The target is the KilA-N DNA-binding domain-containing protein from Rhodobacterales.

Target sequence: MSAAKFGRSVGLRDHGGFIALIEAGHVSAIRQKNPKTGRQQYWLSEEEIASFHGRFVTLTTLSNETGHHRNTLKSLLEASRVARFSQDDRDFGANFLREEAIAALQ

Starting antibody Fv, numbered sequentially along each chain: VH: QVQLQESGPGLVKPSETLSLTCTVSGGSISDFDYPWTWIRQSPGKGLEWIGHILTPRFAVYNPSLKSRLTISIDTSKTQFSLKLSSVTAADTAIYYCVRMVYPVWLDIWGQGTMVTVSS VL: DIQMTQSPSSLSASVGDRVTITCQASQDISSKLNWYQQKPGKAPKLLIYDADELQTGVPSRFSGSGSGTDFTFTISSLQPEDIATYFCQHGLNGAGAFGGGTKVEIK

Modelled complex:
């Protein structure tokens, strides 16, 4: 599955979002040149998709998993002081460490 | 290798409560932080999603079953359970426990357990 | 609720035939549709996810296509081991609905 397709499916922006997680070394992916366009692209195996979900949630995936609206979940995470996942004052969108998000929803 | 196994009585009397447990094995404790799903299969309704659970606070139920349905999770035992009250013959089915992985797939299935509702 | 209408309910074909199964969603589900194979006495097995992504280890004669409301599953050359019931399923909004299934048999 292409990283661009997967990132959109979990509700993250392409630039400064899911692709940035890969480039920062937080998500494993295969880098390949697209033979049709000549552009470098990232691809995820089923194992790498499962690894993302094991470490992270997004408001989109957490909404699917809990059955609650993303605004409700955002408020619950804020009340528990769970911040967006960030590195060096850079966030990657509405992306959170799974362990922290799950603990806040206990 | 994560494995799922359903357990519980195969025969339940009408009006009583159906109770099943799914045991998750073959993984680390952190592998238990996924949504765990109950699905059933009957000749009359085919495959039907019952509900899933992420944490004790957050269970999601099929609206048609919600009034009779409780799904519970015990992370310390790596188990989750189904209770369906006031059963009728329409609840006769094979019951599966399944791991859900967003965006799309039900990737690890138990072998299924047959539950018959009969007097 | 999103309903899935799967057709046909059953079909018979010869070995080597092209088999086509369709699913229609009651509203736009983008590409969020999966296809499962169930052999008698077994749990369903995922074949295709996100409309057209082939699960690792699934033979290339299986394919999927579609987006929005109309989806197609194809077996390009039916083999004897493909005797099974096939199901579509969507995973939107935390609630998954299945199609009614298509029983595939060899003539």
């Amino acid at each position: 599955m292409s990283a661009a397709k997967f990132g959109r499916s979990v509700g993250l922006r392409d630039h400064g979002g899911f692709i940035a997680l890969i480039e920062a070394g937080h998500v494993s992916a295969i880098r390949q040149k697209n033979p049709k366009t000549g552009r470098q692209q990232y691809w995820l195996s089923e194992e790498e998709i499962a690894s993302f979900h094991g470490r992270f949630v997004t408001l989109t995936t957490l909404s699917n998993e809990t059955g609650h609206h993303r605004n409700t979940l955002k408020s619950l995470l804020e009340a528990s002081r769970v911040a967006r996942f960030s590195q060096d004052d850079r966030d990657f969108g509405a992306n959170f460490l799974r362990e922290e998000a799950i603990a806040a929803l206990q | 290798q994560v494995q799922l196994q359903e357990s519980g009585p195969g025969l339940v009397k009408p009006s009583e409560t159906l109770s099943l447990t799914c045991t998750v094995s073959g993984g680390s404790i952190s592998d238990f932080d996924y949504p765990w799903t109950w699905i059933r299969q009957s000749p009359g309704k085919g495959l039907e999603w019952i509900g899933h659970i992420l944490t004790p606070r957050f269970a999601v139920y099929n609206p048609s079953l919600k009034s009779r349905l409780t799904i519970s999770i015990d992370t310390s035992k790596t188990q989750f359970s189904l209770k369906l009250s006031s059963v009728t013959a329409a609840d006769t089915a094979i019951y599966y426990c399944v791991r859900m992985v967003y965006p799309v797939w039900l990737d690890i299935w138990g072998q299924g357990t047959m539950v018959t509702v009969s007097s | 609720d999103i309903q899935m209408t799967q057709s046909p309910s059953s079909l018979s074909a010869s070995v080597g035939d092209r088999v086509t199964i369709t699913c229609q969603a009651s509203q736009d589900i983008s590409s969020k549709l999966n296809w499962y194979q169930q052999k008698p006495g077994k749990a369903p097995k995922l074949l295709i996810y996100d409309a057209d992504e082939l699960q690792t280890g699934v033979p290339s004669r299986f394919s999927g296509s579609g987006s929005g409301t109309d989806f197609t599953f194809t077996i390009s050359s039916l083999q004897p081991e493909d005797i099974a019931t096939y199901f579509c399923q969507h995973g939107l909004n935390g609630a998954g609905a299945f199609g009614g299934g298509t029983k595939v048999e060899i003539k």

Every structure and every verdict on binding here is a computed prediction, not a measurement.

## Mutant 1: heavy-chain 58 and light-chain 32

Heavy-chain F58W with light-chain K32H is predicted to be neutral. The tryptophan in CDR-H2 covers the same target residues as the phenylalanine, Thr66, His68 and Leu105, so the larger ring finds no new partner. Light-chain His32 sits more firmly against target Ser9 than the lysine does, while heavy-chain Pro103 leaves target Phe6. The starting design remains the template.

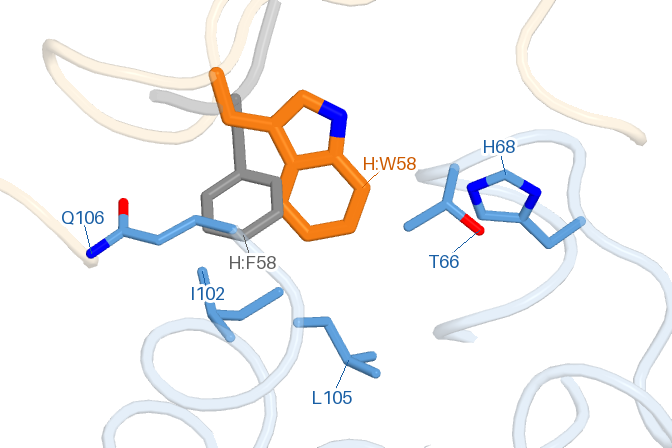
Heavy-chain F58W near target Thr66, His68 and Leu105, with the old binder laid onto the new pose, the old side chain gray, the new one orange and target residues blue. Each close-up shows one of several predicted models, with close polar atoms joined by dashes; some don't hold up in repeat predictions, and the text doesn't count them.

## Mutant 2: light-chain 93

With light-chain N93K, computed binding goes down. The CDR-L3 asparagine only grazes target Asn64, and the mutant with the longer, charged lysine cannot be placed reliably. The contacts leave the loss unexplained, and the swap is dropped.

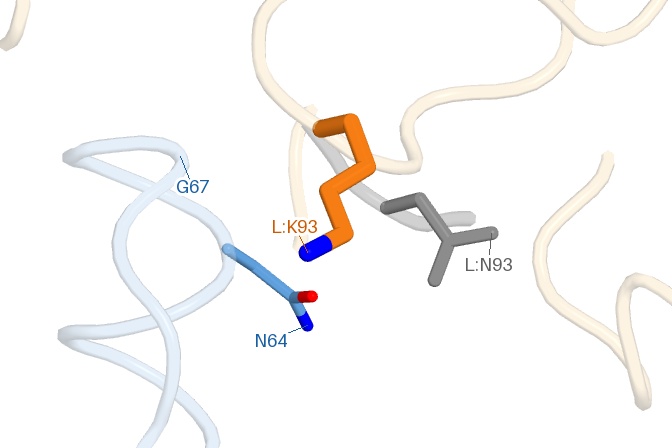
Light-chain N93K beside target Asn64 and Gly67.

## Mutant 3: heavy-chain 102

Heavy-chain Y102H leaves predicted affinity about the same. The CDR-H3 tyrosine hydrogen-bonds to the backbone of target Ser9 and lies against Val10, His53, Thr61 and Asn64. Histidine keeps the contact with target His53, including a hydrogen bond from its own backbone, and trades the rest for packing and a hydrogen bond with Glu65. Light-chain Lys32 also settles against target Ser9, and heavy-chain Pro103 loses target Phe6. Gains and losses seem to cancel, and the template stands.

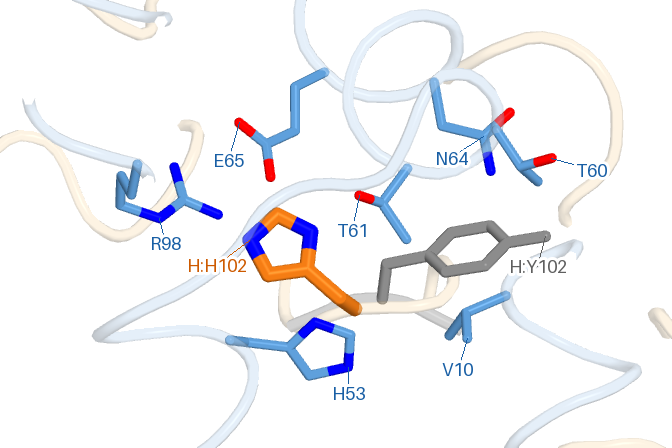
Heavy-chain Y102H among target Val10, His53, Thr61, Asn64 and Glu65.

## Mutant 4: heavy-chain 55 and light-chain 91

Pairing heavy-chain T55V with light-chain G91S is predicted to be deleterious. In the template, heavy-chain Thr55 rests on target Gln106, and light-chain Gly91 has no consistent partner. Valine keeps threonine's shape but lacks its hydroxyl, which could matter beside a glutamine. The mutant's pose is uncertain, however, so neither swap can be singled out, and neither is kept.

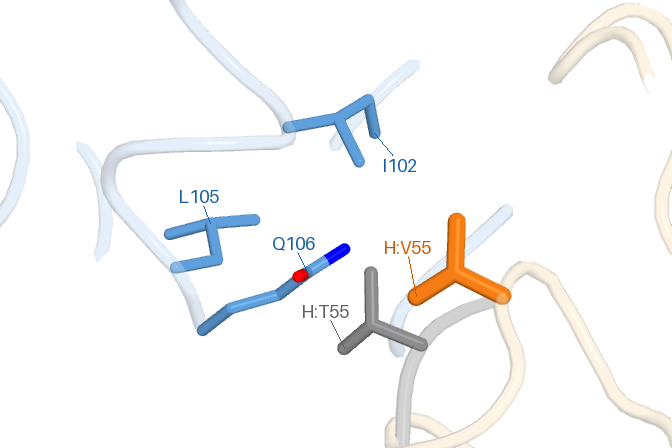
Heavy-chain T55V near target Ile102, Leu105 and Gln106.

## Mutant 5: light-chain 52

Computed binding holds steady with light-chain D52E. Glutamate makes the same salt bridge to target Lys5 as aspartate, plausibly because a flexible lysine can meet either length of acid. Elsewhere, heavy-chain Arg57 slips off target Gln106. The template keeps its aspartate.

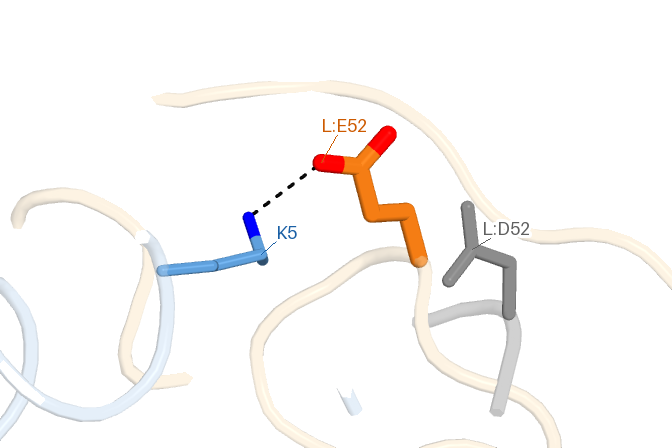
Light-chain D52E next to target Lys5.

## Mutant 6: heavy-chain 55 and light-chain 93

Heavy-chain T55Q with light-chain N93S gives a much lower predicted affinity. The first swap lengthens a side chain already against target Gln106, and the second shortens one that just reaches target Asn64. Both stay polar, but with no trustworthy pose for the mutant, the cause remains open. Both are discarded.

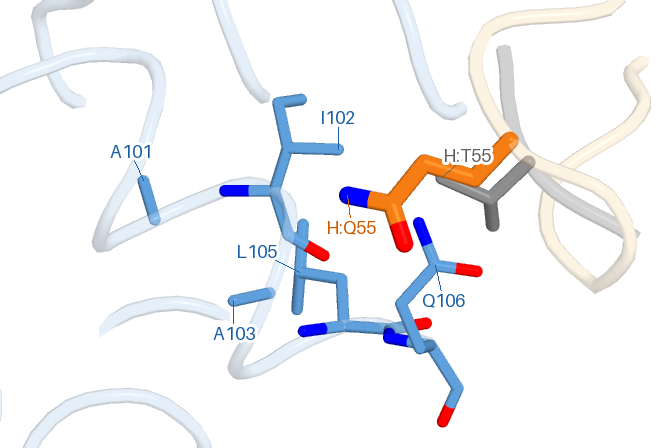
Heavy-chain T55Q near target Ile102, Leu105 and Gln106, with the mutant laid onto the template's pose.

## Mutant 7: light-chain 52

Light-chain D52W sends computed binding down. Tryptophan cannot replace the aspartate's salt bridge to target Lys5, and where its ring ends up is unclear. Since glutamate is tolerated here, lost charge is a likely reason, though added bulk may contribute. The aspartate stays.

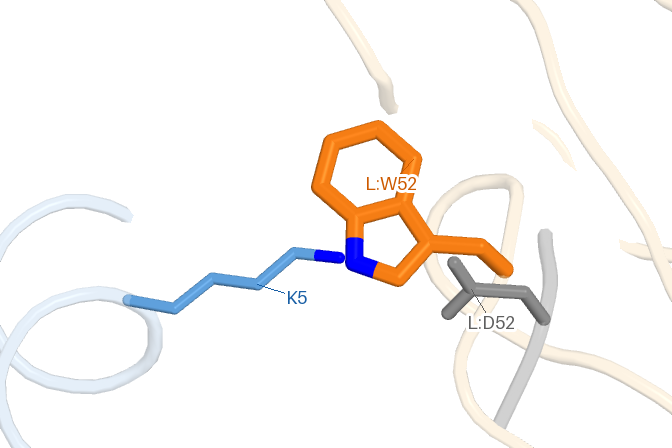
Light-chain D52W next to target Lys5.

## Mutant 8: heavy-chain 102

Heavy-chain Y102N is predicted to be neutral. Asparagine gives up the tyrosine's reach to target Ser9 and Val10, but keeps the backbone hydrogen bond to His53 and the contact with Thr61, and hydrogen-bonds to Asn64 and Glu65. Heavy-chain Pro103 again leaves target Phe6. As with histidine, new polar contacts appear to make up for the tyrosine, and the template is unchanged.

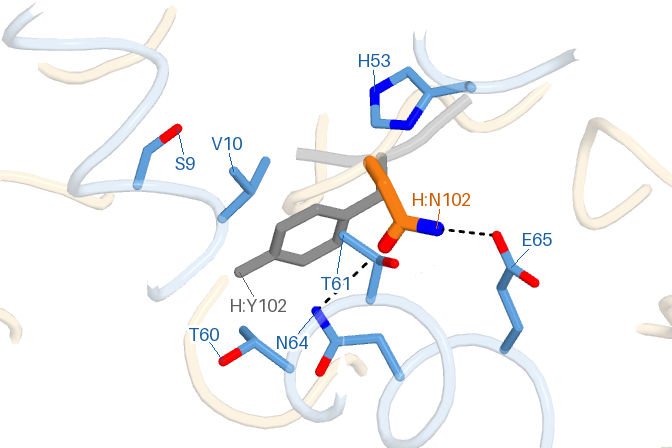
Heavy-chain Y102N among target Ser9, His53, Thr61, Asn64 and Glu65.

## Mutant 9: heavy-chain 58

With heavy-chain F58L, computed binding goes up. Phenylalanine lies across target Thr66, His68 and Leu105, whereas leucine merely brushes Ile102 and Leu105. The gains come elsewhere: heavy-chain Thr55 hydrogen-bonds to target Gln106, and light-chain Gly94 pairs backbone to backbone with target Asn64, although heavy-chain Pro103 loses target Phe6. Given that tryptophan brought no benefit in mutant 1, shedding the aromatic ring may let the antibody seat itself differently. This mutant becomes the template.

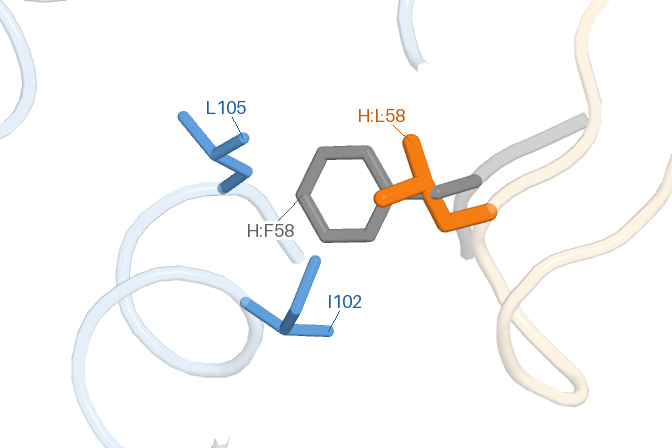
Heavy-chain F58L near target Ile102 and Leu105, with the old binder laid onto the new pose.

## Mutant 10: light-chain 54 and 91

Predicted affinity is lower for light-chain L54M/G91K. Methionine loses the leucine's faint contact with target Glu46, and lysine, like the glycine, only skims target Asn64, adding a charge without a salt bridge. CDR-H3 contacts shift too. Heavy-chain Tyr102 abandons target Ser9 and Val10 for Glu65 and the Thr61 backbone, and heavy-chain Pro103 replaces Trp105 on target Ile49. That rearrangement may be the cost, and the pair is dropped.

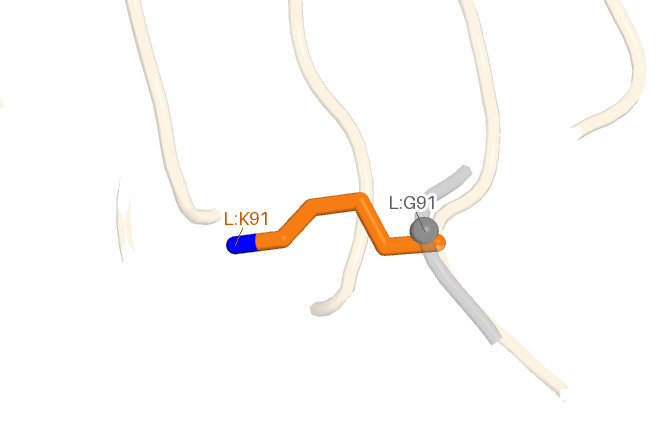
Light-chain G91K, with no target residue close enough to be drawn.

## Mutant 11: heavy-chain 103 and light-chain 49

Heavy-chain P103V with light-chain Y49M is predicted to be deleterious. Valine meets target Asn64 and Glu65, where proline only grazes His53, but heavy-chain Tyr102 loses its hydrogen bond to target Ser9. In the light-chain framework, the tyrosine's packing against target Met1 gives way to a marginal contact with Glu46. Losing either the proline's rigidity or the aromatic ring could be responsible, and the template retains both.

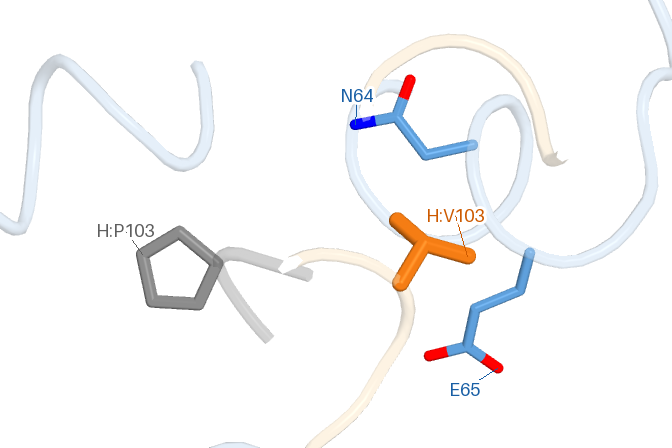
Heavy-chain P103V beside target Asn64 and Glu65, with the old binder laid onto the new pose.

## Mutant 12: heavy-chain 33

Heavy-chain D33P makes no real difference to computed binding. In the current template, this CDR-H1 aspartate is only loosely in touch with target His53, Gly54 and Arg98. Proline fits more closely against Gly54 and Arg98, and heavy-chain Leu58 closes on target Ile102. The acid seems dispensable despite the nearby arginine, but the swap is not carried forward.

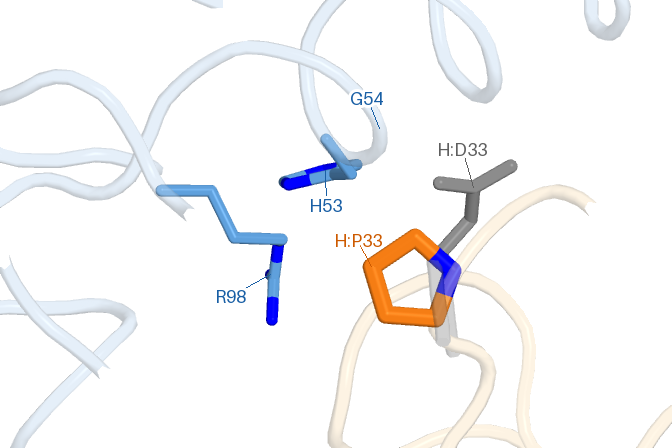
Heavy-chain D33P near target His53, Gly54 and Arg98.

## Mutant 13: heavy-chain 54 and 55

With heavy-chain L54E/T55Y, computed binding goes down sharply. The template's leucine lies against target Glu65, and its threonine hydrogen-bonds to target Gln106. The mutant has no dependable pose, but glutamate would put one acid beside another, and tyrosine would need far more room than threonine. Either could account for the loss, and the template stands.

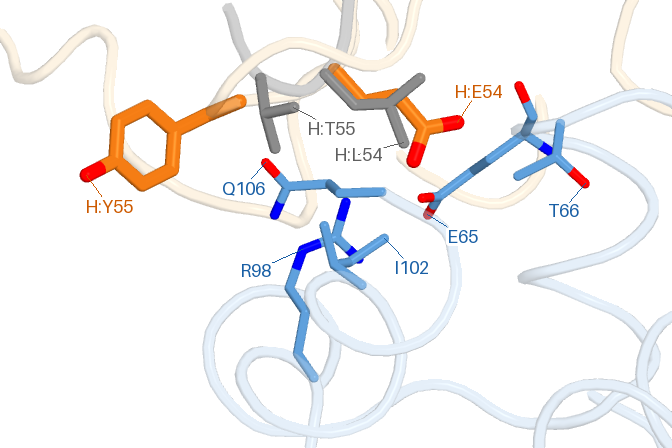
Heavy-chain L54E/T55Y near target Glu65, Ile102 and Gln106, with the mutant laid onto the template's pose.

## Mutant 14: heavy-chain 33 and 102

Heavy-chain D33S/Y102G gives a much higher predicted affinity. Serine replaces the aspartate's loose contacts with packing against target Gly54 and a hydrogen bond to its backbone. Glycine surrenders the tyrosine's hold on target Ser9, Val10 and Thr61 and barely reaches His53 and Glu65. Meanwhile, heavy-chain Val101 comes against target His53, and light-chain Tyr49 hydrogen-bonds to target Glu46.

Smaller side chains and a more flexible CDR-H3 may let the surrounding residues fit better, though the two swaps cannot be credited separately. Both join heavy-chain F58L in the template.

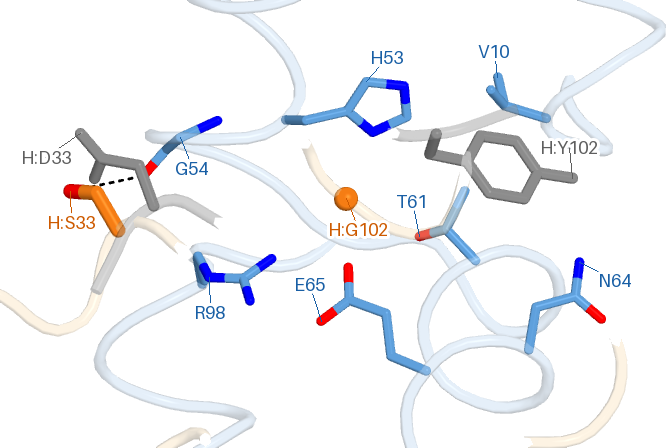
Heavy-chain D33S/Y102G with target Val10, His53, Gly54, Thr61, Glu65 and Arg98.

## Mutant 15: heavy-chain 33 and light-chain 50

Combining heavy-chain S33T with light-chain D50R is predicted to be strongly deleterious. Threonine still touches target Gly54 but lacks the serine's hydrogen bond. Arginine contacts target Met1 and Ser9 and bonds through its backbone to Lys5, but the aspartate's salt bridge to that lysine is gone. Light-chain Lys32 and Tyr49 also lose their respective hydrogen bonds to target Ser9 and Glu46. Charge reversal beside a lysine is a plausible cause, although it is not tested alone. Neither swap is kept.

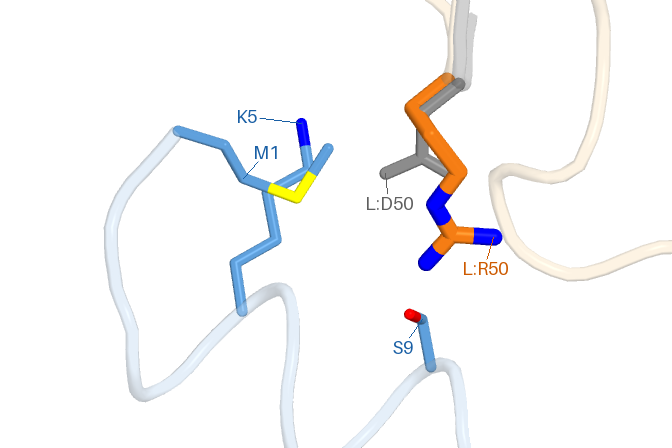
Light-chain D50R near target Met1, Lys5 and Ser9.

## Mutant 16: heavy-chain 54 and light-chain 49

Predicted affinity is far lower with heavy-chain L54V and light-chain Y49W. Valine retains the leucine's contacts with target Glu65 and Ile102, but neighbouring heavy-chain Thr55 loses its hydrogen bond to target Gln106. Tryptophan keeps target Met1 and Ile49 while giving up the tyrosine's packing and hydrogen bond with Glu46. The swaps look conservative, yet polar contacts disappear at both sites, which may explain the drop. The template is unchanged.

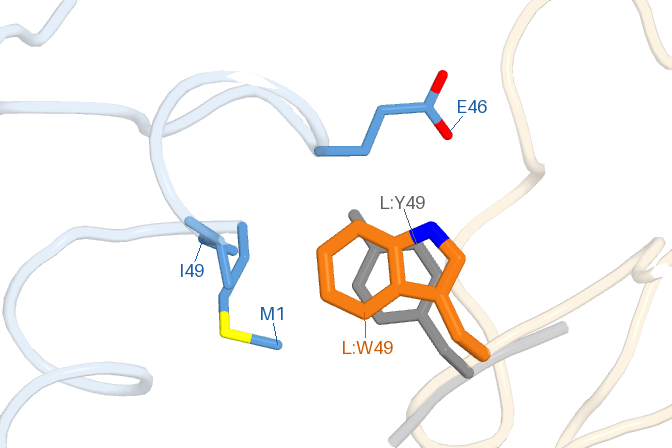
Light-chain Y49W among target Met1, Glu46 and Ile49.

## Mutant 17: heavy-chain 104 and light-chain 55

Heavy-chain V104S with light-chain Q55R is predicted to be beneficial. Valine only skirts target His53, whereas serine hydrogen-bonds to it. Likewise, the glutamine's glancing contact with target Glu46 becomes an arginine salt bridge. Together these apparently outweigh the loss of the hydrogen bond from heavy-chain Ser33 to target Gly54 and of heavy-chain Val101's contact with target His53. Both swaps enter the template.

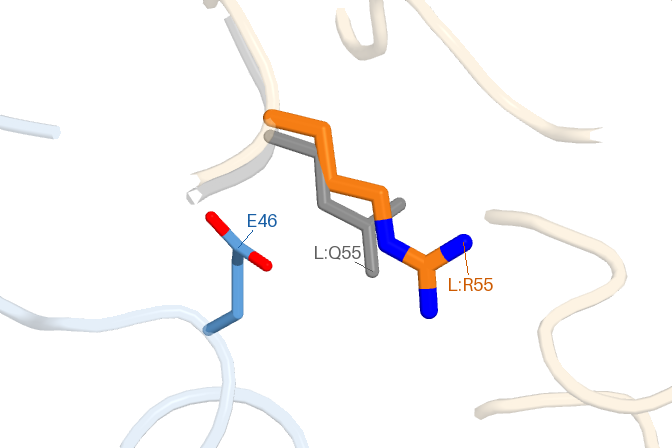
Light-chain Q55R beside target Glu46.

## The final design and what the target wants

Mutant 17 is the best design overall, with a confidently modelled interface and a much higher predicted affinity than the start. It carries heavy-chain D33S/F58L/Y102G/V104S and light-chain Q55R.

Final sequence: VH: QVQLQESGPGLVKPSETLSLTCTVSGGSISDFSYPWTWIRQSPGKGLEWIGHILTPRLAVYNPSLKSRLTISIDTSKTQFSLKLSSVTAADTAIYYCVRMVGPSWLDIWGQGTMVTVSS VL: DIQMTQSPSSLSASVGDRVTITCQASQDISSKLNWYQQKPGKAPKLLIYDADELRTGVPSRFSGSGSGTDFTFTISSLQPEDIATYFCQHGLNGAGAFGGGTKVEIK

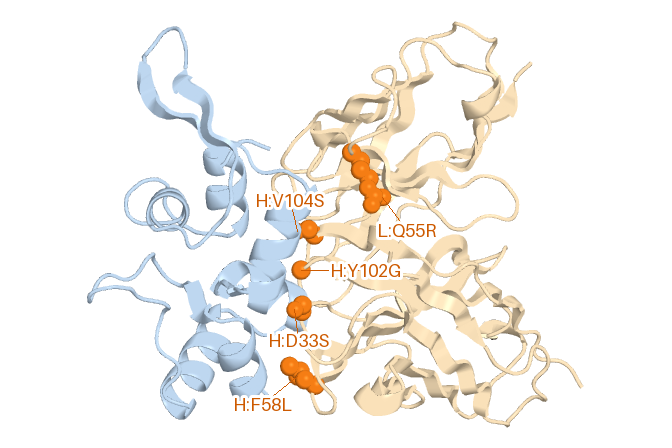
The whole final complex, with the target pale blue, the binder pale orange and side chains that differ from the start as orange spheres.

On the light-chain side, the predictions favor matched charges. Light-chain Asp50, Asp52 and Glu53 form salt bridges with target Lys5, and either acid serves at position 52. Target Glu46 is met by light-chain Arg55 and Thr56, while light-chain Tyr49 bridges it and target Met1. Light-chain Lys32 bonds to the backbone of target Ser9, and light-chain Leu92 and Gly94 hold target Asn64.

On the heavy-chain side, they favor modest side chains: leucine at 58 against target Leu105, serine at 33 against target Gly54 together with glycine at 102, and serine at 104 bonding to target His53. Heavy-chain Pro35, His52 and Pro103 gather around target Glu65, and heavy-chain Trp105 covers target Glu46 and Ile49. A side chain with extensive contacts is not necessarily worth keeping, as heavy-chain Phe58 and Tyr102 illustrate.

The predictions argue against removing or reversing the negative charge around target Lys5, and against lysine at light-chain 93. Heavy-chain Leu54, Thr55 and Pro103 and light-chain Tyr49 and Gly91 are also best left alone, since computed binding goes down whenever they are replaced, though that evidence comes only from paired swaps.